User: The target is a Microvirus protein containing a peptidase M15A C-terminal domain: MLICFDTRIEGKTKFSEHFKAKEFACKDKTPIAFIDTHLIDLLEAIRNYYNSPVIINSAYRTYEWNKKVGGAEHSYHMKGMAADIYVKGVPCKNVALKASELLGKTGGVICYTNFVHVDIRTTERYRKGVL
The starting binder is a nanobody: QVKLQQSGGGLVQPGGSLRLSCAASESISNIAGRGWYRQAPGNQRELVATILSDGIIAYADSVKGRFTISRDNAKNTVYLQMNNLEPGDTAVYYCNLQVRLSRYTLREYWGQGTQVTVSS

The predicted pose of the binder on its target:
Amino acid sequence: MLICFDTRIEGKTKFSEHFKAKEFACKDKTPIAFIDTHLIDLLEAIRNYYNSPVIINSAYRTYEWNKKVGGAEHSYHMKGMAADIYVKGVPCKNVALKASELLGKTGGVICYTNFVHVDIRTTERYRKGVL
Amino acid sequence: QVKLQQSGGGLVQPGGSLRLSCAASESISNIAGRGWYRQAPGNQRELVATILSDGIIAYADSVKGRFTISRDNAKNTVYLQMNNLEPGDTAVYYCNLQVRLSRYTLREYWGQGTQVTVSS
């Protein structure tokens, strides 16, 4: 389910056991943001598996912010369906593999040197730098 | 409770072949995937090969073209055919079964491990 929220009012609201609303907001400080609850569920599964903090470098992006940071034209970040993450004390290759296993036959996973892109797309299975 | 029983393995010369088997104690619904991992001393356990429930197969780059994963659903068994073995393939090999309990919740089962040693 897609959630629309206002970080000025709801920023400290816990959306789940380990994640607050503000962690998903666009980095350009735009107060209105969107996030899909299935993405939050995926991040909680990763958090629980490693029992270590999952740090969200980027989640929801506005169109202008996505363009500014060089994001793909149809980025899942703009749909509230993607996050760039790392897990403290866990190699990114391991995080990417676990995310890929959790997502199964759909979703996107891209392993970068210092973080992992995950998304909950339902129409295809996309993997880069992941088995 | 599911148990995974491995068989195969052993000592082989470089260039040789081995076939690993892993039988589940019962038929399992909601299988998300099954595969083989290996761990050499001092290293982290790494994925070797996996079959997803929809039939997608993935191999580690180091084994592509030499190893083949397969399954026999009637016997609840997954196999790893290892050809053209190299000393770098020496490790304890573990079979893995992942059962999907909910959208993002997997229960993992592991076999007991079997040693594969490639030595001249």
How does it sit?

Model: All structures and binding outcomes here are computed predictions, not observations. Numbering runs sequentially along each chain, without an antibody scheme.

The binder's CDR3 lies against target helices: Tyr104 nestles among His38, Asp41, Leu42 and Leu103, while Arg100 hydrogen-bonds to the backbone of Glu101 and Leu102. Binder Tyr37 and Gln98 hydrogen-bond to target Glu101, and CDR2 reaches target Lys105 and Arg125. This design is the initial baseline.

User: Would Leu52Phe with Tyr104Arg be expected to hurt how the binder sticks?

Model: Yes, it's predicted to hurt badly. CDR2's Leu52 only grazes target Gly104 and Arg125, whereas Tyr104 covers a partly hydrophobic patch. The candidate has no reliable pose. Arginine may suit that patch poorly, but the two changes can't be separated.

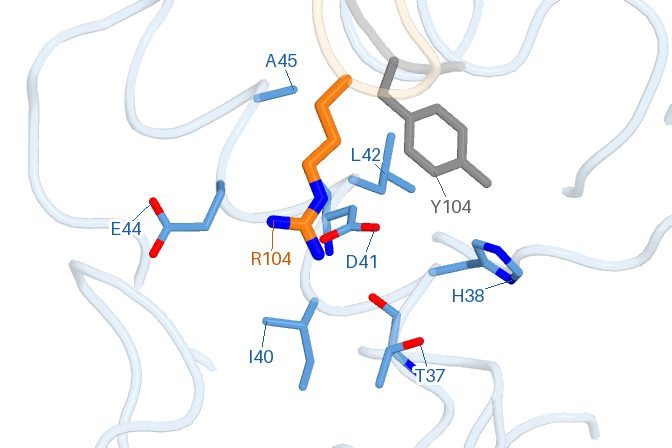
Tyr104Arg laid onto the earlier pose near target His38, Asp41 and Leu42, with the old side chain gray, the new one orange and target residues blue. Only one of the repeated predictions is pictured each time, with dashes for its possible hydrogen bonds; only those that persist from model to model count as bonds in the text.

User: Is Ile56Glu with Arg103Ser predicted to bind weaker than the baseline, or stronger?

Model: Much weaker, by prediction. In the baseline, CDR2's Ile56 rests against target Arg125, and CDR3's Arg103 touches and hydrogen-bonds to target His38. With both replaced, no convincing pose emerges, and either change could be responsible.

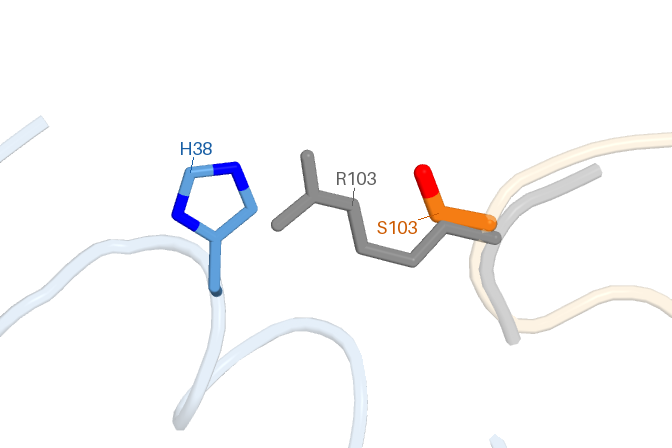
Arg103Ser beside target His38.

User: Is the Gln98Gly candidate expected to be a better binder than the baseline?

Model: Yes, it's predicted to be better, and it becomes the baseline. Glycine gives up this CDR3 position's hydrogen bond to target Glu101, and the pose shifts. Framework Tyr37 and Gln44 lose their hydrogen bonds too, but binder Ala32, Thr50 and Leu52 settle against target Glu101, Leu97 and Ser100, respectively. Removing the side chain may let CDR1 and CDR2 fit the helix more closely.

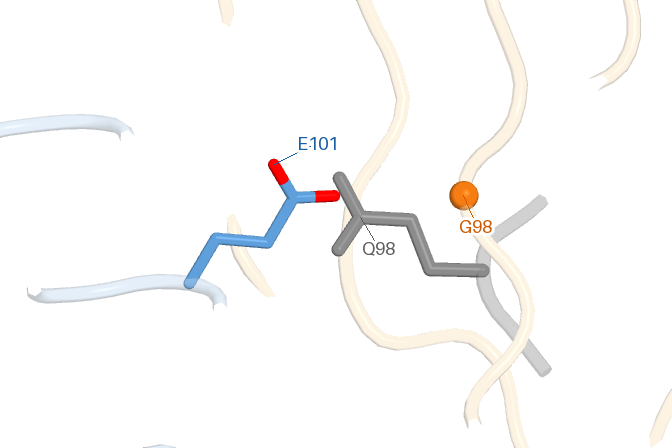
Gln98Gly beside target Glu101.

User: Report the expected outcome of Gly33Asp.

Model: Binding is predicted to be much impaired. Gly33, in CDR1, just brushes target Glu101, and with aspartate the binder has no dependable placement. Repulsion between neighboring carboxylates is a plausible cause.

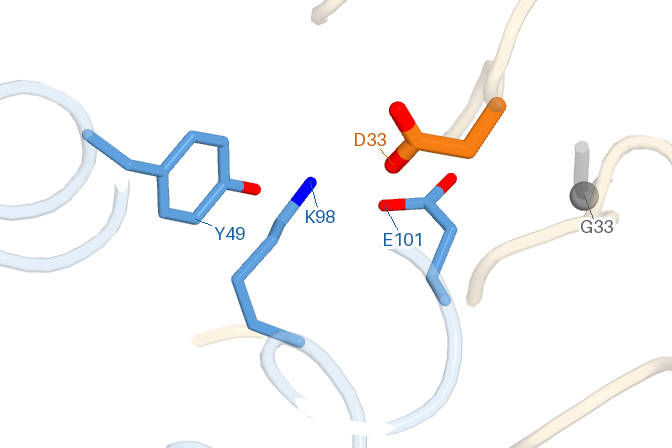
Gly33Asp with target Tyr49, Lys98 and Glu101.

User: Would Ile56Glu alone be expected to bind better or worse?

Model: Far worse, by prediction. Binder Ile56 now lies against target Arg127 and Val130, and the glutamate candidate finds no trustworthy pose. An acid near arginines looks attractive, but the nonpolar contact it replaces may be worth more.

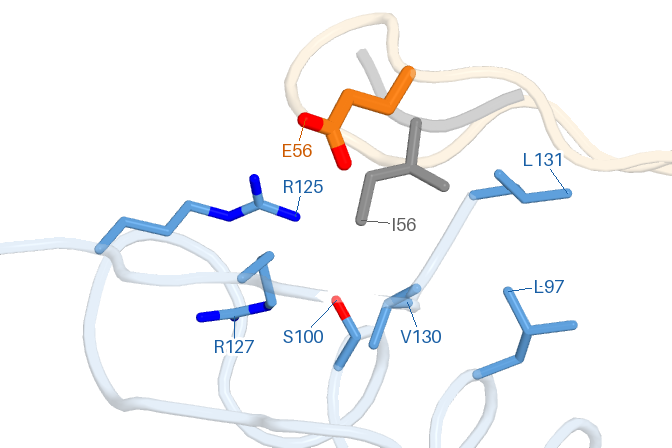
Ile56Glu with target Arg125, Arg127, Val130 and Leu131.

User: Evaluate the effect of Tyr104Phe on predicted affinity.

Model: Predicted affinity increases, so this change is carried forward. The ring keeps its contacts with target His38, Asp41, Leu42 and Leu103. Binder Arg103 trades its hydrogen bond to His38 for one to the target's Ile120 backbone, and binder Thr50 eases off Leu97. The patch may prefer a ring without a polar hydroxyl, though the contacts don't establish that.

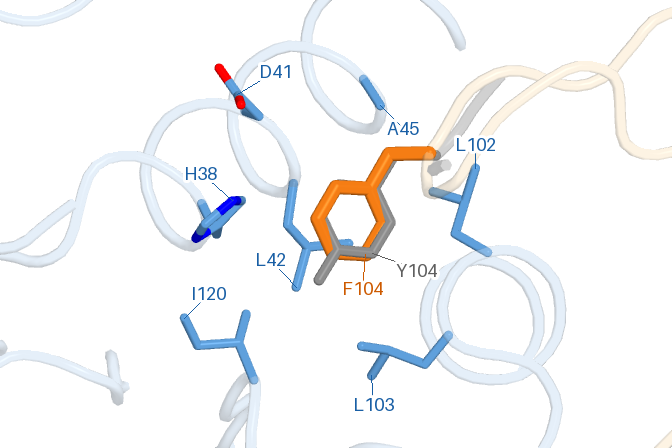
Tyr104Phe among target His38, Asp41, Leu42 and Leu103.

User: Would Ala32Val with Thr50Leu hurt modelled binding?

Model: Yes, a large loss is predicted. CDR1's Ala32 touches target Glu101, but valine holds no lasting contact. In CDR2, Thr50 skims target Leu97, while leucine meets Leu131 instead. The pose shifts, pulling binder Leu52 off Ser100 and Glu101 and loosening Asp54 against Arg125. The added bulk may displace the binder, and new contacts elsewhere apparently don't compensate.

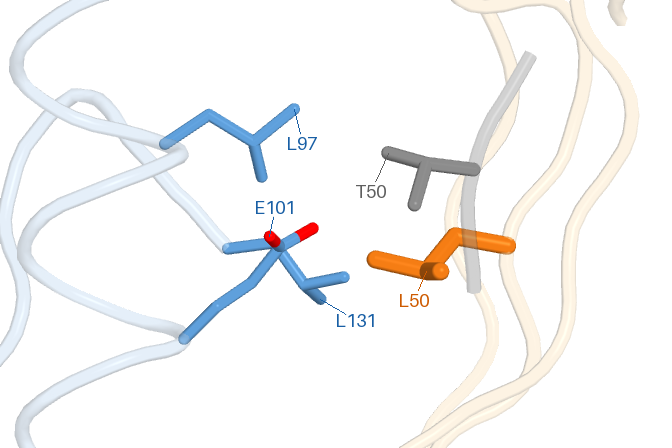
Thr50Leu with target Leu97, Glu101 and Leu131.

User: Is Asp54Glu predicted to bind weaker or stronger?

Model: It's expected to be much weaker. CDR2's Asp54 forms salt bridges with the target's strand residues Arg125 and Arg127, plus a backbone hydrogen bond to Arg125. Glutamate keeps the charge, yet yields no credible pose, suggesting that this arrangement depends on the shorter side chain.

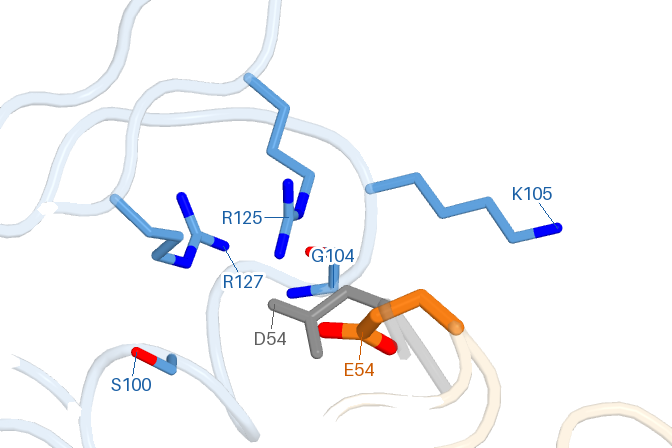
Asp54Glu laid onto the earlier pose near target Lys105, Arg125 and Arg127.

User: Is Gly33Ser with Leu101Ile expected to make a better binder?

Model: Yes, it's predicted to be better, and both changes enter the baseline. Ser33 sits against target Glu101 and hydrogen-bonds to it, where glycine hardly reaches. Binder position 101, in CDR3, makes no stable target contact with either side chain. Binder Thr50 and Leu52 gain contact with target Leu97, while Tyr59 loses a backbone hydrogen bond to Lys93 and Glu108 its salt bridge with Lys98. Serine's hydroxyl suits a carboxylate, but neither change is tested alone.

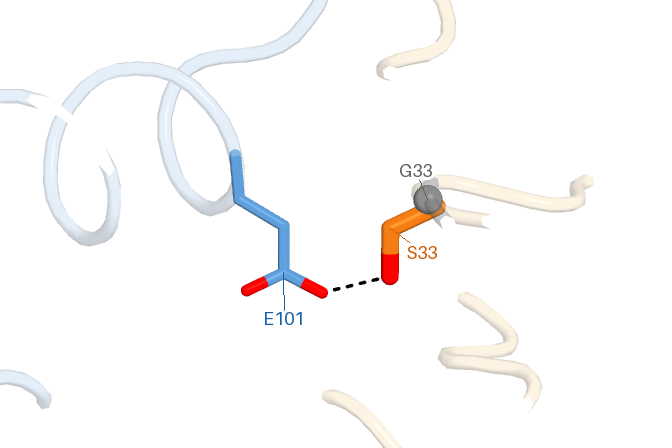
Gly33Ser beside target Glu101.

User: Report the expected outcome of Glu108Met.

Model: Computed binding is much impaired. CDR3's Glu108 only lightly touches target Tyr49 and Lys98, and methionine just skims target Glu101. Losing an acid near Lys98 might matter, but such faint contacts don't explain so large a drop.

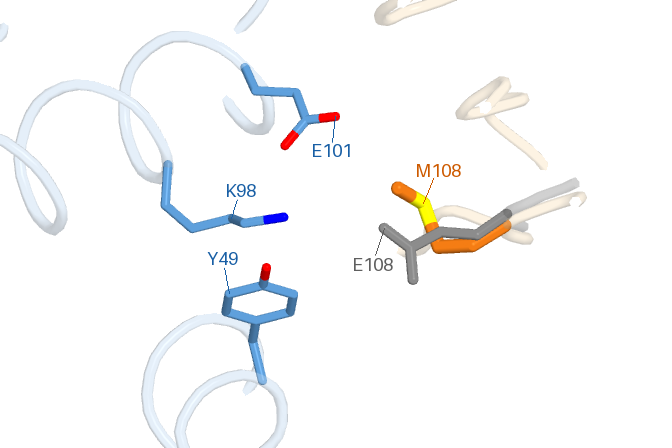
Glu108Met with target Tyr49, Lys98 and Glu101.

User: Would Ser33Lys with Arg103Leu be expected to bind better or worse?

Model: Worse than the baseline, by prediction. Lys33 replaces serine's hydrogen bond with a salt bridge to target Glu101, but brings its positive charge near target Lys98. The leucine still touches target His38, yet cannot make arginine's hydrogen bond to the Ile120 backbone. Binder Glu108 regains its salt bridge with Lys98, while Asp61 loses one with Lys93. Either change could account for the decline.

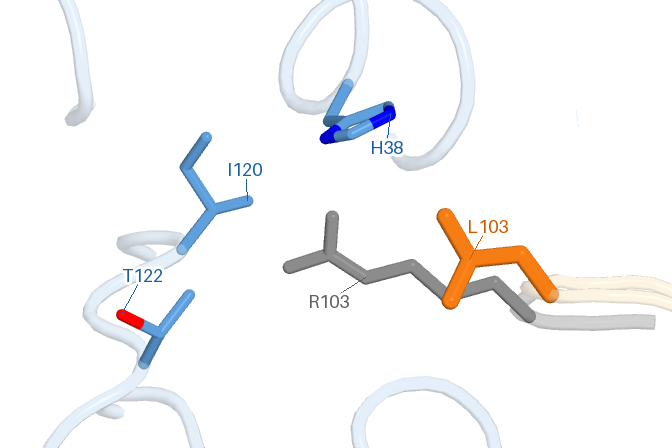
Arg103Leu with target His38, Ile120 and Thr122.

User: Evaluate the effect of Leu52Lys on computed affinity.

Model: Predicted affinity falls sharply. Binder Leu52 fits against target Leu97, Ser100 and Glu101, and lysine leaves no well-defined pose. Despite the nearby glutamate, this spot seems to favor a compact hydrophobic side chain.

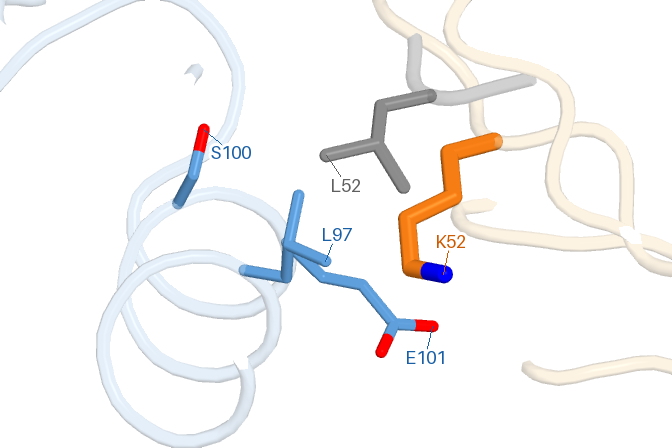
Leu52Lys with target Leu97, Ser100 and Glu101.

User: Would Ser33Asp be expected to hurt binding?

Model: Yes, it's predicted to hurt greatly. Serine's hydrogen bond to target Glu101 disappears, and aspartate keeps no consistent target contact. The pose shifts: framework Tyr37 and Leu47 return to the target, while CDR2's Thr50 and Leu52 leave target Leu97. As with Gly33Asp, charge repulsion is the likely reason.

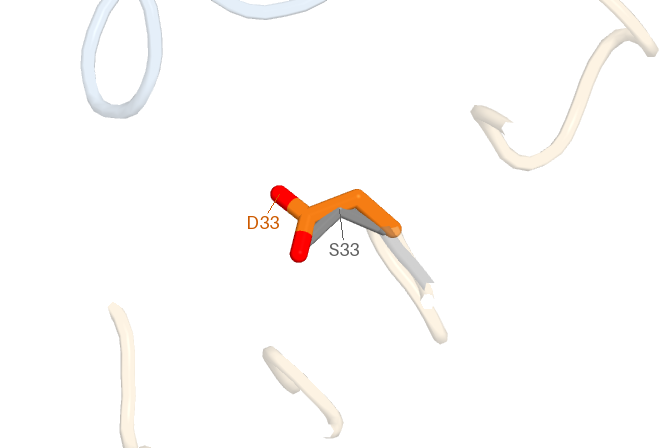
Ser33Asp, with the earlier binder laid onto the new pose.

User: Is Phe104Met predicted to bind weaker or stronger?

Model: Weaker, as modelled. Methionine keeps contact with target Asp41, Leu42 and Leu102, but misses His38 and Leu103, which the ring reaches. Binder Arg103 also switches its hydrogen bond from Ile120 back to His38. A flat ring probably fills this patch better than a flexible chain.

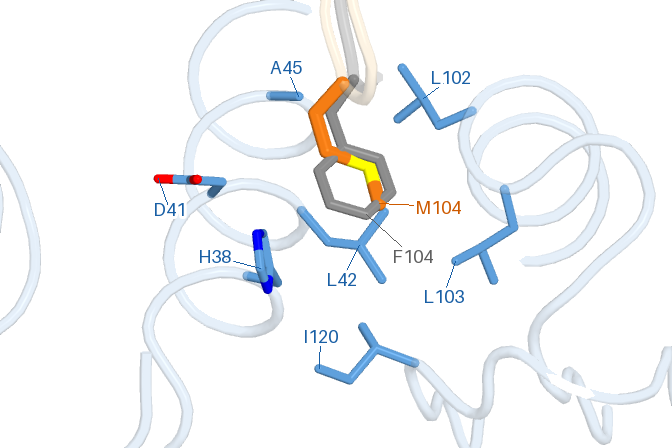
Phe104Met among target His38, Asp41, Leu42, Leu102 and Leu103.

User: On the current baseline, is Ile56Glu expected to make a better binder?

Model: No, it's predicted to be poorer, though by a smaller margin than before. Glutamate forms a salt bridge with target Arg125 and touches Leu131, but gives up isoleucine's contacts with Arg127 and Val130. Binder Leu52 also loses target Ser100, and Phe104 loses Leu102. The charge pair apparently doesn't repay the lost packing.

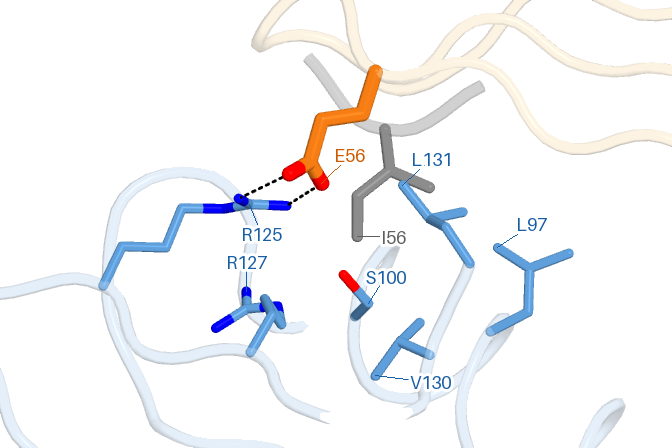
Ile56Glu with target Arg125, Arg127, Val130 and Leu131.

User: Which design is best overall?

Model: The one carrying Gly33Ser, Gln98Gly, Leu101Ile and Tyr104Phe. It is predicted to bind far better than the start, with a confidently modelled interface.

Its sequence is: QVKLQQSGGGLVQPGGSLRLSCAASESISNIASRGWYRQAPGNQRELVATILSDGIIAYADSVKGRFTISRDNAKNTVYLQMNNLEPGDTAVYYCNLGVRISRFTLREYWGQGTQVTVSS

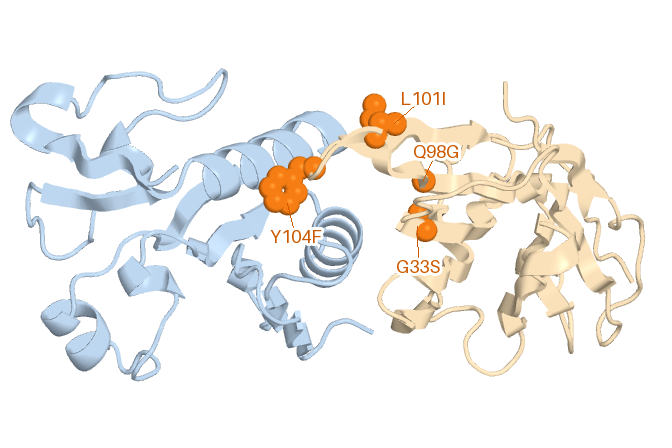
The whole final complex, with the target pale blue, the binder pale orange and side chains that differ from the start as orange spheres.

User: What does this target want from a binder?

Model: The predictions favor a close fit along the target helix bearing Leu97 and Glu101. On the binder, that means glycine at 98, leucine at 52 and a small, uncharged residue at 33, where serine can hydrogen-bond to Glu101. Binder Arg100 and Leu106 also hold this helix.

On one side, they favor phenylalanine at binder position 104, against target His38, Leu42, Leu102 and Leu103, with Arg103 alongside reaching the Ile120 backbone. On the other, they favor the short acid Asp54 for target Arg125 and Arg127, and nonpolar Ile56 against Arg127 and Val130.

They disfavor acids at binder positions 33 and 56, lysine at 52, the longer glutamate at 54, methionine at 104 or 108, and enlarging 32 and 50 together. In these models, a new salt bridge is no guarantee of a gain when it comes at the cost of a snug fit.